Engineer: The target is a DUF1797 family protein from Bacillaceae, with this sequence: MEFAKIRHLAEELKEVPYIGSDVTHVFKLEDRKLLSLKYSRDLKLFQVTRIEGQIVTDYTQAEQAAAEIQYVLESYSEK

The starting nanobody, numbered sequentially rather than by an antibody scheme, is: QVQLVETGGGLVQPGGSLRLSCTASGFTFSDYAMNWVRQAPGKGLEWLSGISGDSSILSYADSVKGRFTISRDNAKNTLYLQMNSLQPDDTAVYFCARSKGPDGYHSPGAFDYWGQGTQVTVSS

A model of the two together, with the target as the first chain:
Amino acid sequence: MEFAKIRHLAEELKEVPYIGSDVTHVFKLEDRKLLSLKYSRDLKLFQVTRIEGQIVTDYTQAEQAAAEIQYVLESYSEK
Amino acid sequence: QVQLVETGGGLVQPGGSLRLSCTASGFTFSDYAMNWVRQAPGKGLEWLSGISGDSSILSYADSVKGRFTISRDNAKNTLYLQMNSLQPDDTAVYFCARSKGPDGYHSPGAFDYWGQGTQVTVSS
């Protein structure tokens, strides 16, 4: 999955669709859910969750969140 | 002709489950992200969930995350919404809607084709 696409998805989280509810993206490889991405409006932070370890990392910039997501997705797809 | 047809709505008790289906025709289904949107009586449209063309990205409004699960079967040209733990506030007409490309969700004007909707009623 390309960095620019992941970055765009992260930036879209700052916008609220139709009715004001926060949105979570879940990234899959094949049938495995690997990561989720959310923007916390209260904290003004992107939150990337590595689902397998339940590890949450906060980022102030969409580019940083996108870089972690790309890194994880590529590490699982390399074989 | 692009067509989207929802089925699977009905009457259910609080705490119950339903599975909605949306059958697509007239376009290459896997080239488009698909979405579920609902409209409760007297309210505006509420986007619930979206799924990318290849199912690599699932997206949920937090109000339904954990209770609703989006999926698709591209071989059957069908979009699904599994709804669990339904409550009276989930009473609405549920629409499937096509995004203009393989990714993302968007504001109300971002979907180019809509189904006619299927009614879901949750009452004790």

Analyst: Every structure and every verdict on binding here comes from prediction, not measurement.

Engineer: What happens with L58N in the binder's CDR2 and F111L in its CDR3?

Analyst: Predicted binding is essentially unchanged, so the starting design stays. Position 58 keeps its backbone hydrogen bond with target V26 and still rests against target K28, to which the asparagine adds a hydrogen bond. Either residue at 111 only grazes target Y18. A backbone bond can survive a change of side chain, which may explain the tolerance at 58.

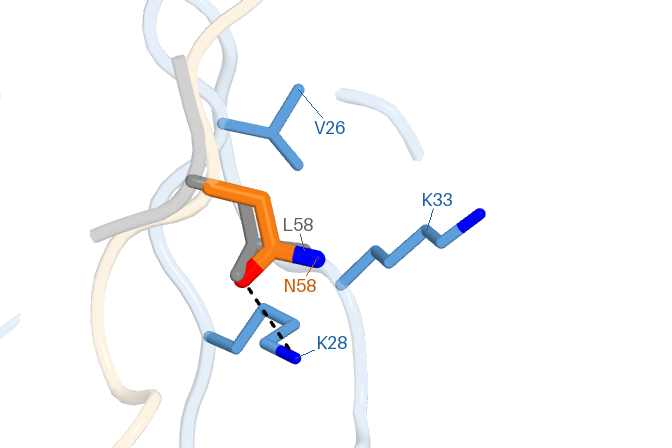
L58N is shown with target V26, K28 and K33, with the old side chain in gray, the new one in orange and the target's residues in blue. In every panel, a dashed line is a polar contact in that particular model; the description keeps to bonds found in a majority of the models.

Engineer: How about S59D in CDR2 with Y105G in CDR3?

Analyst: That variant ranks worse than the start. The aspartate preserves the serine's hydrogen bond to target H25, but brings more bulk and a charge against that ring. Binder Y105 only brushes target E12, as does the glycine, while binder D103 stops packing against target K5. Glycine may loosen CDR3, though either mutation could be responsible.

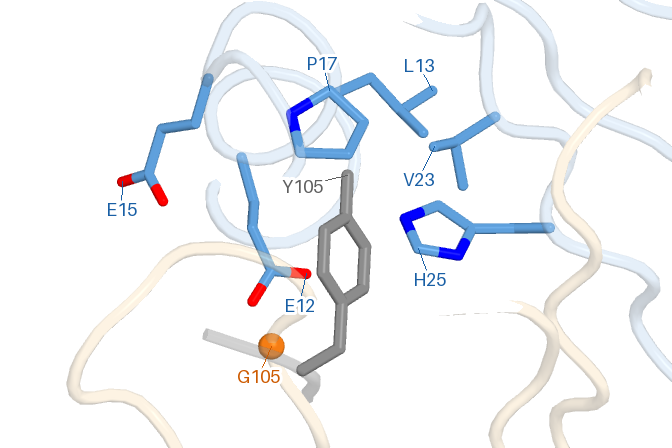
Y105G is shown among target residues including E12, L13, E15 and P17.

Engineer: And S59L with Y105F, at the same positions?

Analyst: Predicted binding is sharply reduced. The nanobody cannot be placed reliably on the target, so there are no new contacts to read. Leucine cannot make the serine's hydrogen bond to target H25 and needs more room. That looks more disruptive than removing a hydroxyl at 105, but this is an inference.

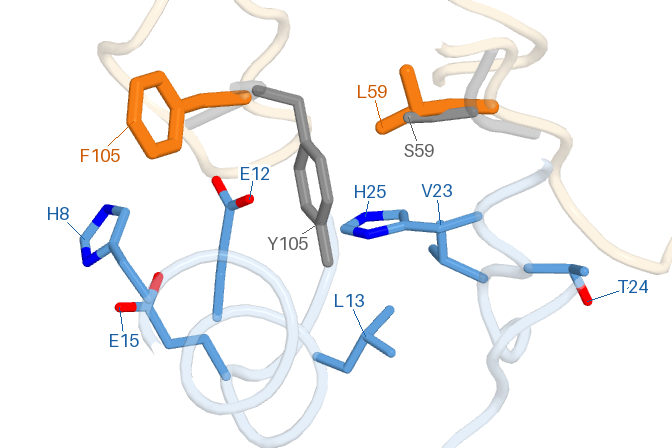
Y105F and S59L appear with target residues including H8, E12, V23 and H25.

Engineer: What does S59Y do together with H106M in CDR3?

Analyst: It underperforms the start badly in silico, and no dependable model of the complex emerges. In the starting design, binder H106 lies at the fringe of target E12, P17 and Y18, while binder S59 bonds to target H25. A tyrosine ring may not fit the serine's space, although the methionine's part is unknown.

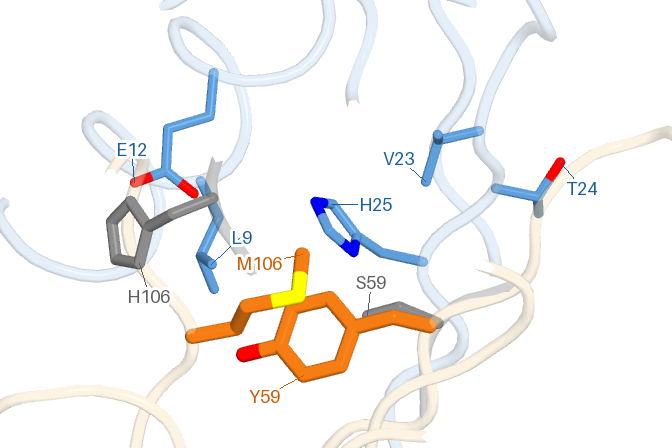
H106M and S59Y, with the variant laid onto the earlier design's pose, are shown near target L9, E12, V23, T24 and H25.

Engineer: What about G104P and H106P, both in CDR3?

Analyst: Predicted binding is greatly improved, and this becomes the best design so far. Where the histidine makes only glancing contacts, binder P106 settles against target Y18 and V23, an aromatic and an aliphatic side chain that suit its nonpolar ring. Position 104 stays peripheral, skimming target L9 and E12 as glycine and L9 and H25 as proline. Prolines also restrict the backbone and may hold the loop in a useful shape. The two arrive together, so neither gets sole credit.

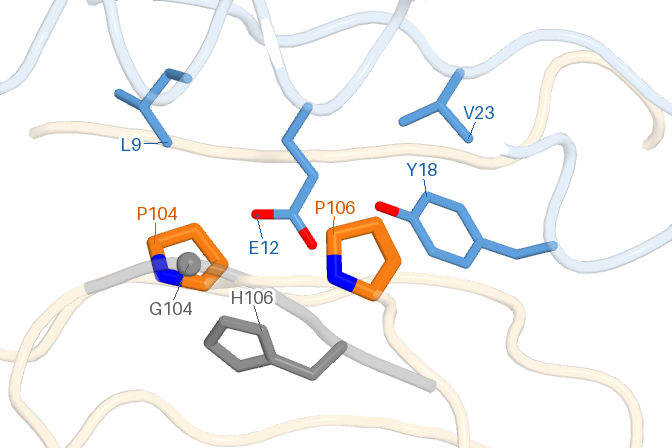
H106P and G104P are drawn with target L9, E12, Y18 and V23.

Engineer: With both prolines carried forward, how do S59G and S107F fare?

Analyst: They rank worse than the best design so far. Glycine at 59 gives up the hydrogen bond to target H25 and hardly reaches that residue or T24. In CDR3, binder S107 loses its hydrogen bond to target E12, and the phenylalanine leans on target V16 instead. The new nonpolar contact apparently does not make up for what the pair removes.

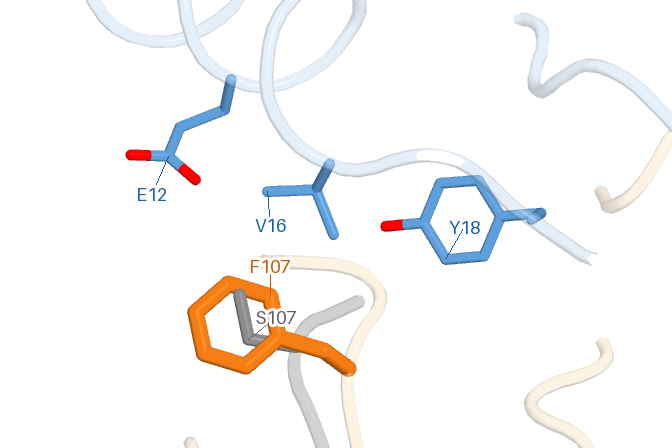
S107F is shown beside target E12, V16 and Y18.

Engineer: Suppose the mutations are I57F in CDR2 and Y105N.

Analyst: That pair is predicted to impair binding severely. Binder I57 sits against target M1 and F27, and phenylalanine extends this to L9 and H25. In the proline-bearing loop, binder Y105 lies along target H8, L9 and E12, whereas asparagine scarcely reaches E12. Losing that aromatic cover could be costly, and the larger ring at 57 may fit poorly despite touching more.

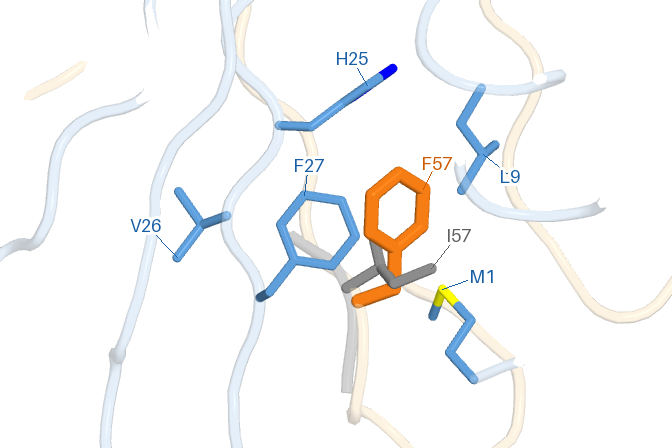
I57F appears with target M1, L9, H25, V26 and F27.

Engineer: What is the result for S59A with P106G?

Analyst: It ranks far worse. Alanine still touches target H25 but has no hydroxyl to bond with it. Glycine at 106 loses the proline's hold on target Y18 and V23 and finds no stable replacement. Elsewhere, binder F111 gains contact with target Y18, and binder D103 loses its packing on target K5. Each mutation removes an interaction, so both plausibly contribute.

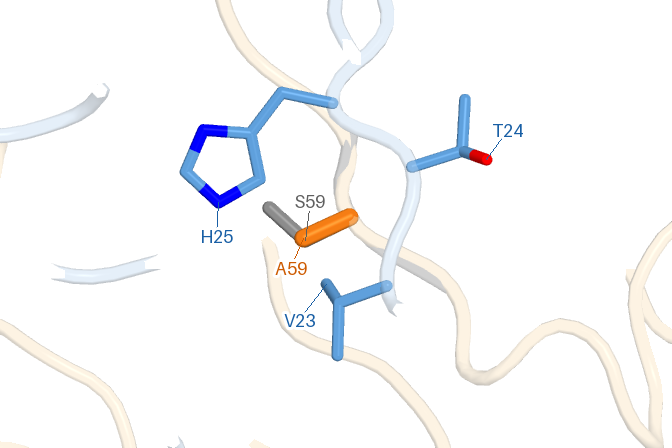
S59A is drawn next to target V23, T24 and H25.

Engineer: How does L58F do with D103Y in CDR3?

Analyst: Predicted binding is reduced. Phenylalanine at 58 retains the backbone bond to target V26 and the contact with K28, and adds packing on V26. Tyrosine at 103 lies against target M1 and K5 but cannot form the aspartate's salt bridge with that lysine. Binder L45 and F111 also gain contact with target Y18. The charge pair may be worth more than the added packing, though its effect is not isolated.

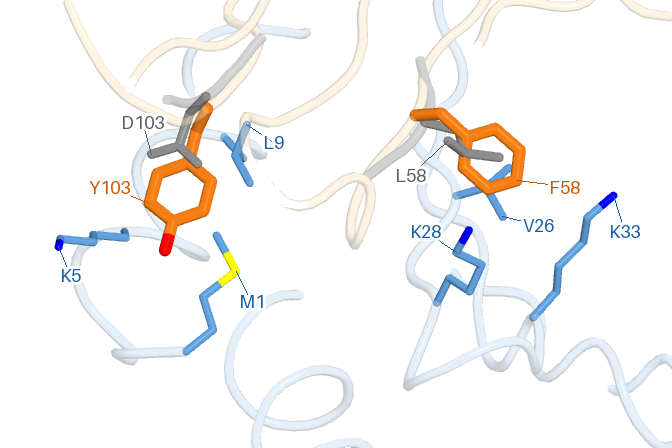
L58F and D103Y are shown with target residues including M1, K5, V26 and K28.

Engineer: And I57N combined with P108W in CDR3?

Analyst: This variant underperforms by a wide margin in silico, with no trustworthy placement on the target. Asparagine puts a polar amide where isoleucine meets the hydrophobic target residues M1 and F27. Tryptophan replaces a compact proline that rests on target Y18. Either change could upset the fit.

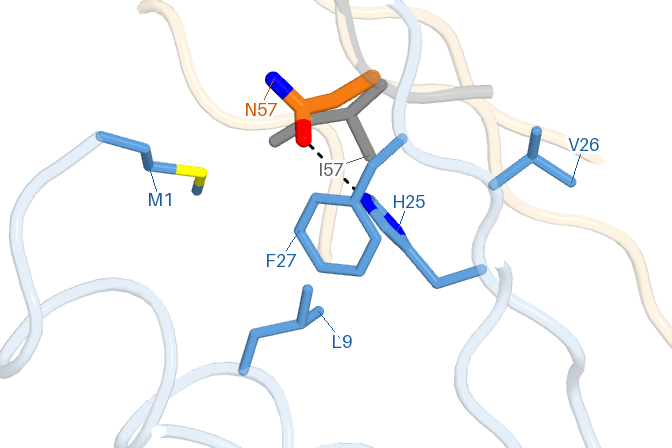
I57N is shown among target M1, L9, H25, V26 and F27.

Engineer: What if S59Y is paired with P108V?

Analyst: Predicted binding drops steeply, and the bound arrangement is too uncertain to interpret. The mutations replace the serine bonded to target H25 and the proline against target Y18. Both variants containing S59Y end this way with different partners, which suggests that the tyrosine is a problem, without clearing the valine.

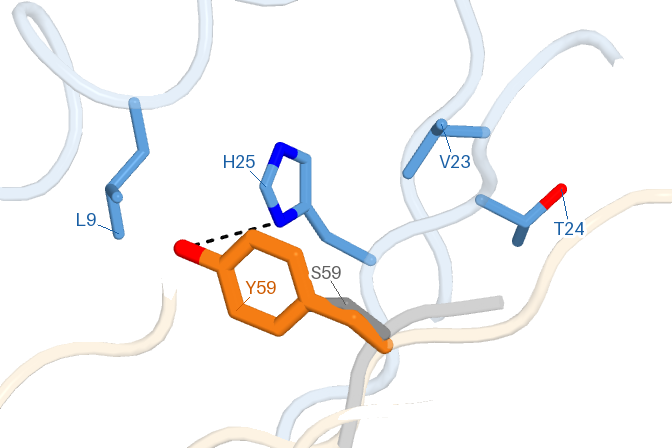
S59Y appears beside target L9, V23, T24 and H25.

Engineer: How about S56I in CDR2 with S107N?

Analyst: It outperforms the double-proline design in silico and becomes the best design so far. Position 56 keeps its backbone hydrogen bond with target K28, and the isoleucine adds packing against target M1 and L29, nonpolar partners that suit it better than they suit serine. Asparagine at 107 loses the bond to target E12 and has no persistent contact. The hydrophobic gain is the likelier explanation, but the mutations are not seen separately.

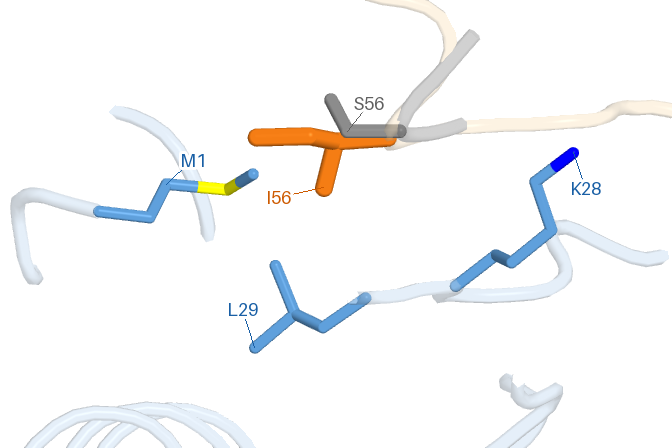
S56I is drawn with target M1, K28 and L29.

Engineer: Keeping I56, N107 and the prolines, what do S59D and D103Y do?

Analyst: They are predicted to impair binding greatly. Aspartate at 59 still bonds to target H25, while pressing on it and on V23, and binder I57 loses its contact with target H25. Tyrosine at 103 touches target K5 without the salt bridge. Binder S63 also loses a backbone hydrogen bond to target S21. Crowding at 59 and the missing charge pair would both fit the earlier variants carrying these mutations.

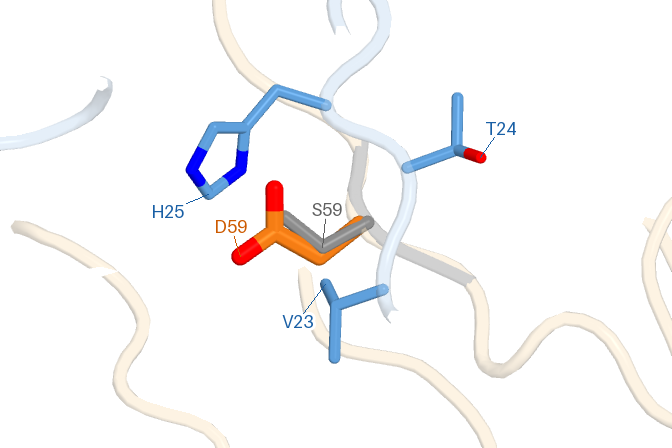
S59D is shown with target V23, T24 and H25.

Engineer: What comes of P104Y and P106V?

Analyst: The variant ranks worse than the best design so far. Tyrosine at 104 rests on target H25, where the proline only skims target L9. Valine at 106 keeps target V23 but loses Y18, which binder P108 now contacts. The prolines may be valuable for the loop shape they impose, which extra contact does not necessarily replace.

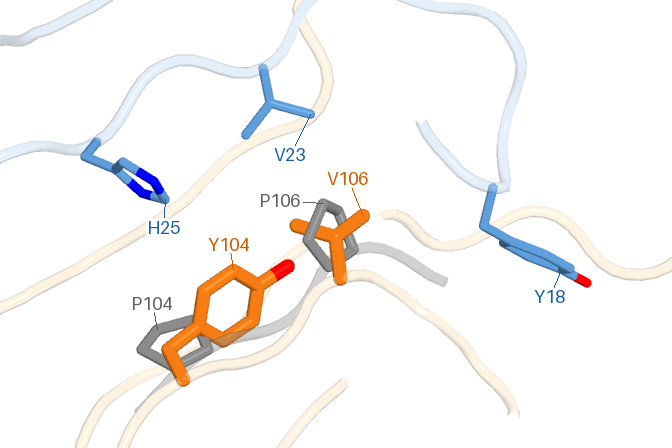
P106V and P104Y appear with target Y18, V23 and H25.

Engineer: And I57F with P104H?

Analyst: Predicted binding is much reduced. Phenylalanine at 57 keeps target H25 and F27 but trades M1 for L9. Histidine at 104 lacks even the proline's faint touch on target L9. The losses spread: binder I56 no longer packs against target L29, nor binder D103 against target K5, nor binder P106 against target V23. That suggests both loops shift, through bulk at 57, a freer backbone at 104, or both.

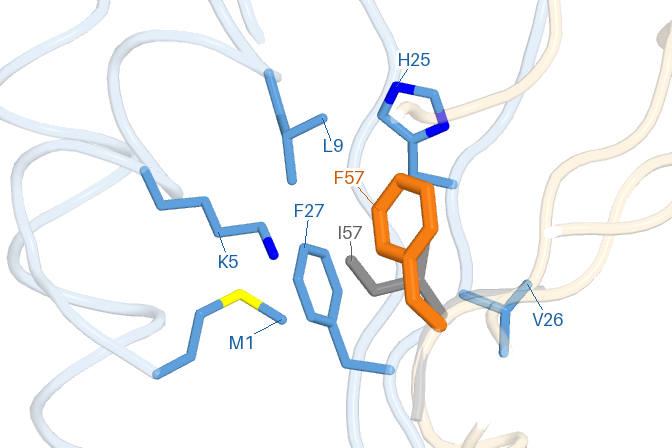
I57F is drawn among target residues including M1, L9, H25 and F27.

Engineer: How do I57R and S59R compare?

Analyst: They rank far worse, and the prediction settles on no credible complex. Binder I57 normally nestles against target M1, H25 and F27, with binder S59 bonding to that same histidine. Long, positively charged side chains probably suit neither the largely nonpolar patch nor the small space beside it.

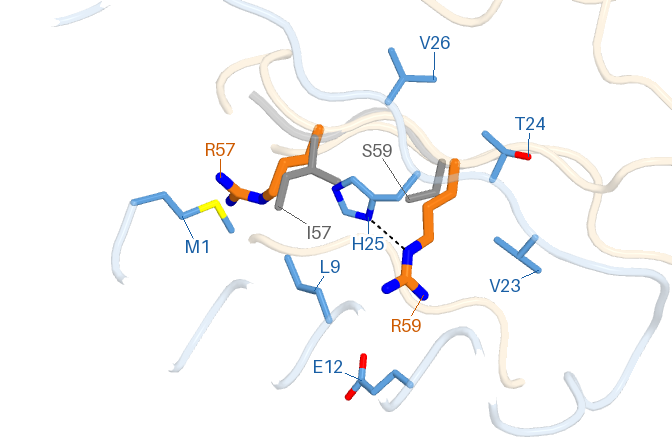
I57R and S59R are shown with target residues including M1, L9, E12 and H25.

Engineer: What about I56P with S59G?

Analyst: In silico, this pair underperforms heavily. Proline at 56 retains the backbone bond with target K28 and the contact with M1, but loses L29. Glycine again removes the hydrogen bond to target H25. Nearby, binder I57 and Y60 lose their packing on target H25 and V26, respectively. CDR3 gains contacts with target H8, L9 and V16, but these seem not to offset the poorer fit along CDR2.

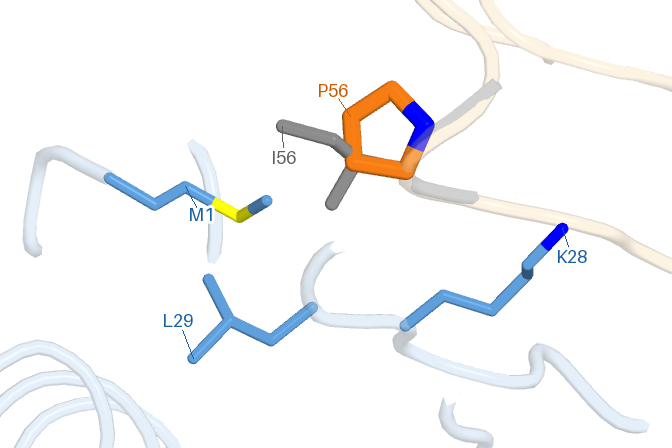
I56P appears beside target M1, K28 and L29.

Engineer: And glutamine at both positions, I56Q and S59Q?

Analyst: Predicted binding is strongly reduced. Glutamine at 56 keeps only the backbone bond with target K28, giving up the packing on M1 and L29. At 59 it both bonds to and presses on target H25, while binder I57 moves from target H25 to L9 and binder D103 loses packing on target K5. As with aspartate, keeping the hydrogen bond at 59 may not suffice when the side chain is larger.

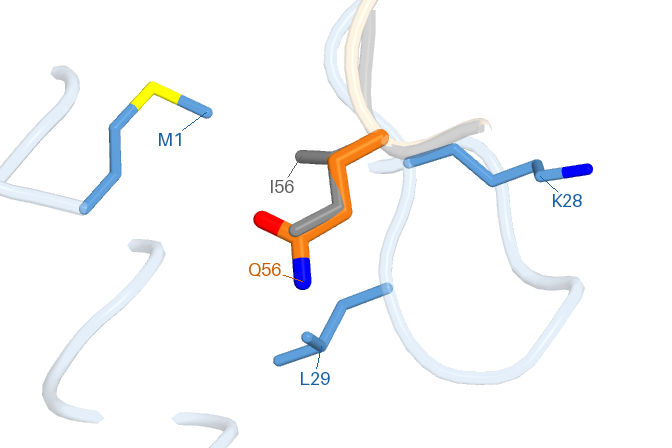
I56Q is shown with target M1, K28 and L29.

Engineer: Which design is best overall?

Analyst: The one carrying S56I, G104P, H106P and S107N. It ranks far better than the start, and its interface is predicted with confidence. Its sequence is: QVQLVETGGGLVQPGGSLRLSCTASGFTFSDYAMNWVRQAPGKGLEWLSGISGDSIILSYADSVKGRFTISRDNAKNTLYLQMNSLQPDDTAVYFCARSKGPDPYPNPGAFDYWGQGTQVTVSS

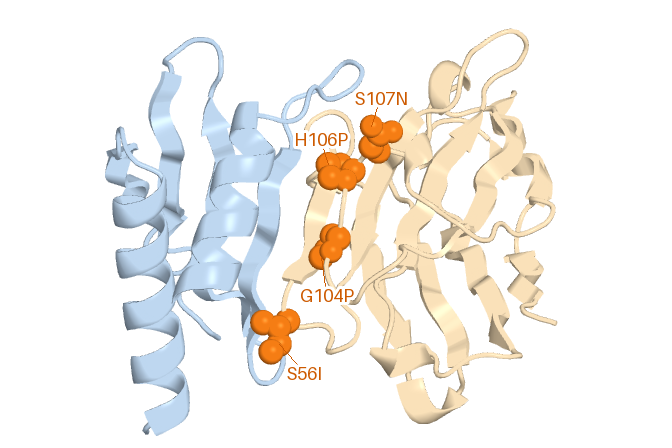
The whole final complex is shown with the target in pale blue, the binder in pale orange and the side chains that differ from the start as orange spheres.

Engineer: So what does this target want from a binder?

Analyst: The predictions favor a binder that pairs its backbone with a target strand, with binder I56, L58 and Y60 bonding to target K28, V26 and T24. The framework extends that contact. Binder D62 hydrogen bonds to target S21, D22 and T24 and forms a salt bridge with K38, despite the nearby like charge of D22. Binder W47 and K65 rest on target V23 and T24. No variant changes these framework residues, so their importance is inferred from the structure alone.

In CDR2, the predictions favor isoleucine at 56 for target M1 and L29, isoleucine at 57 for target M1, H25 and F27, and a small hydrogen-bonding serine at 59 for target H25. Position 58 tolerates asparagine as well as leucine. In CDR3, they favor an acidic residue at 103 opposite target K5, tyrosine at 105 against target E12, and prolines at 104 and 106, the latter against target Y18 and V23.

They disfavor every variant that replaces binder S59, as well as those with aromatic, polar or charged residues at 57, proline or glutamine at 56, tyrosine at 103, or a replacement for P104 or P106. All the mutations come in pairs, so these preferences are firmest where they recur with different partners. Several variants add contacts and still rank worse, which suggests that fit and loop shape count for more here than added bulk.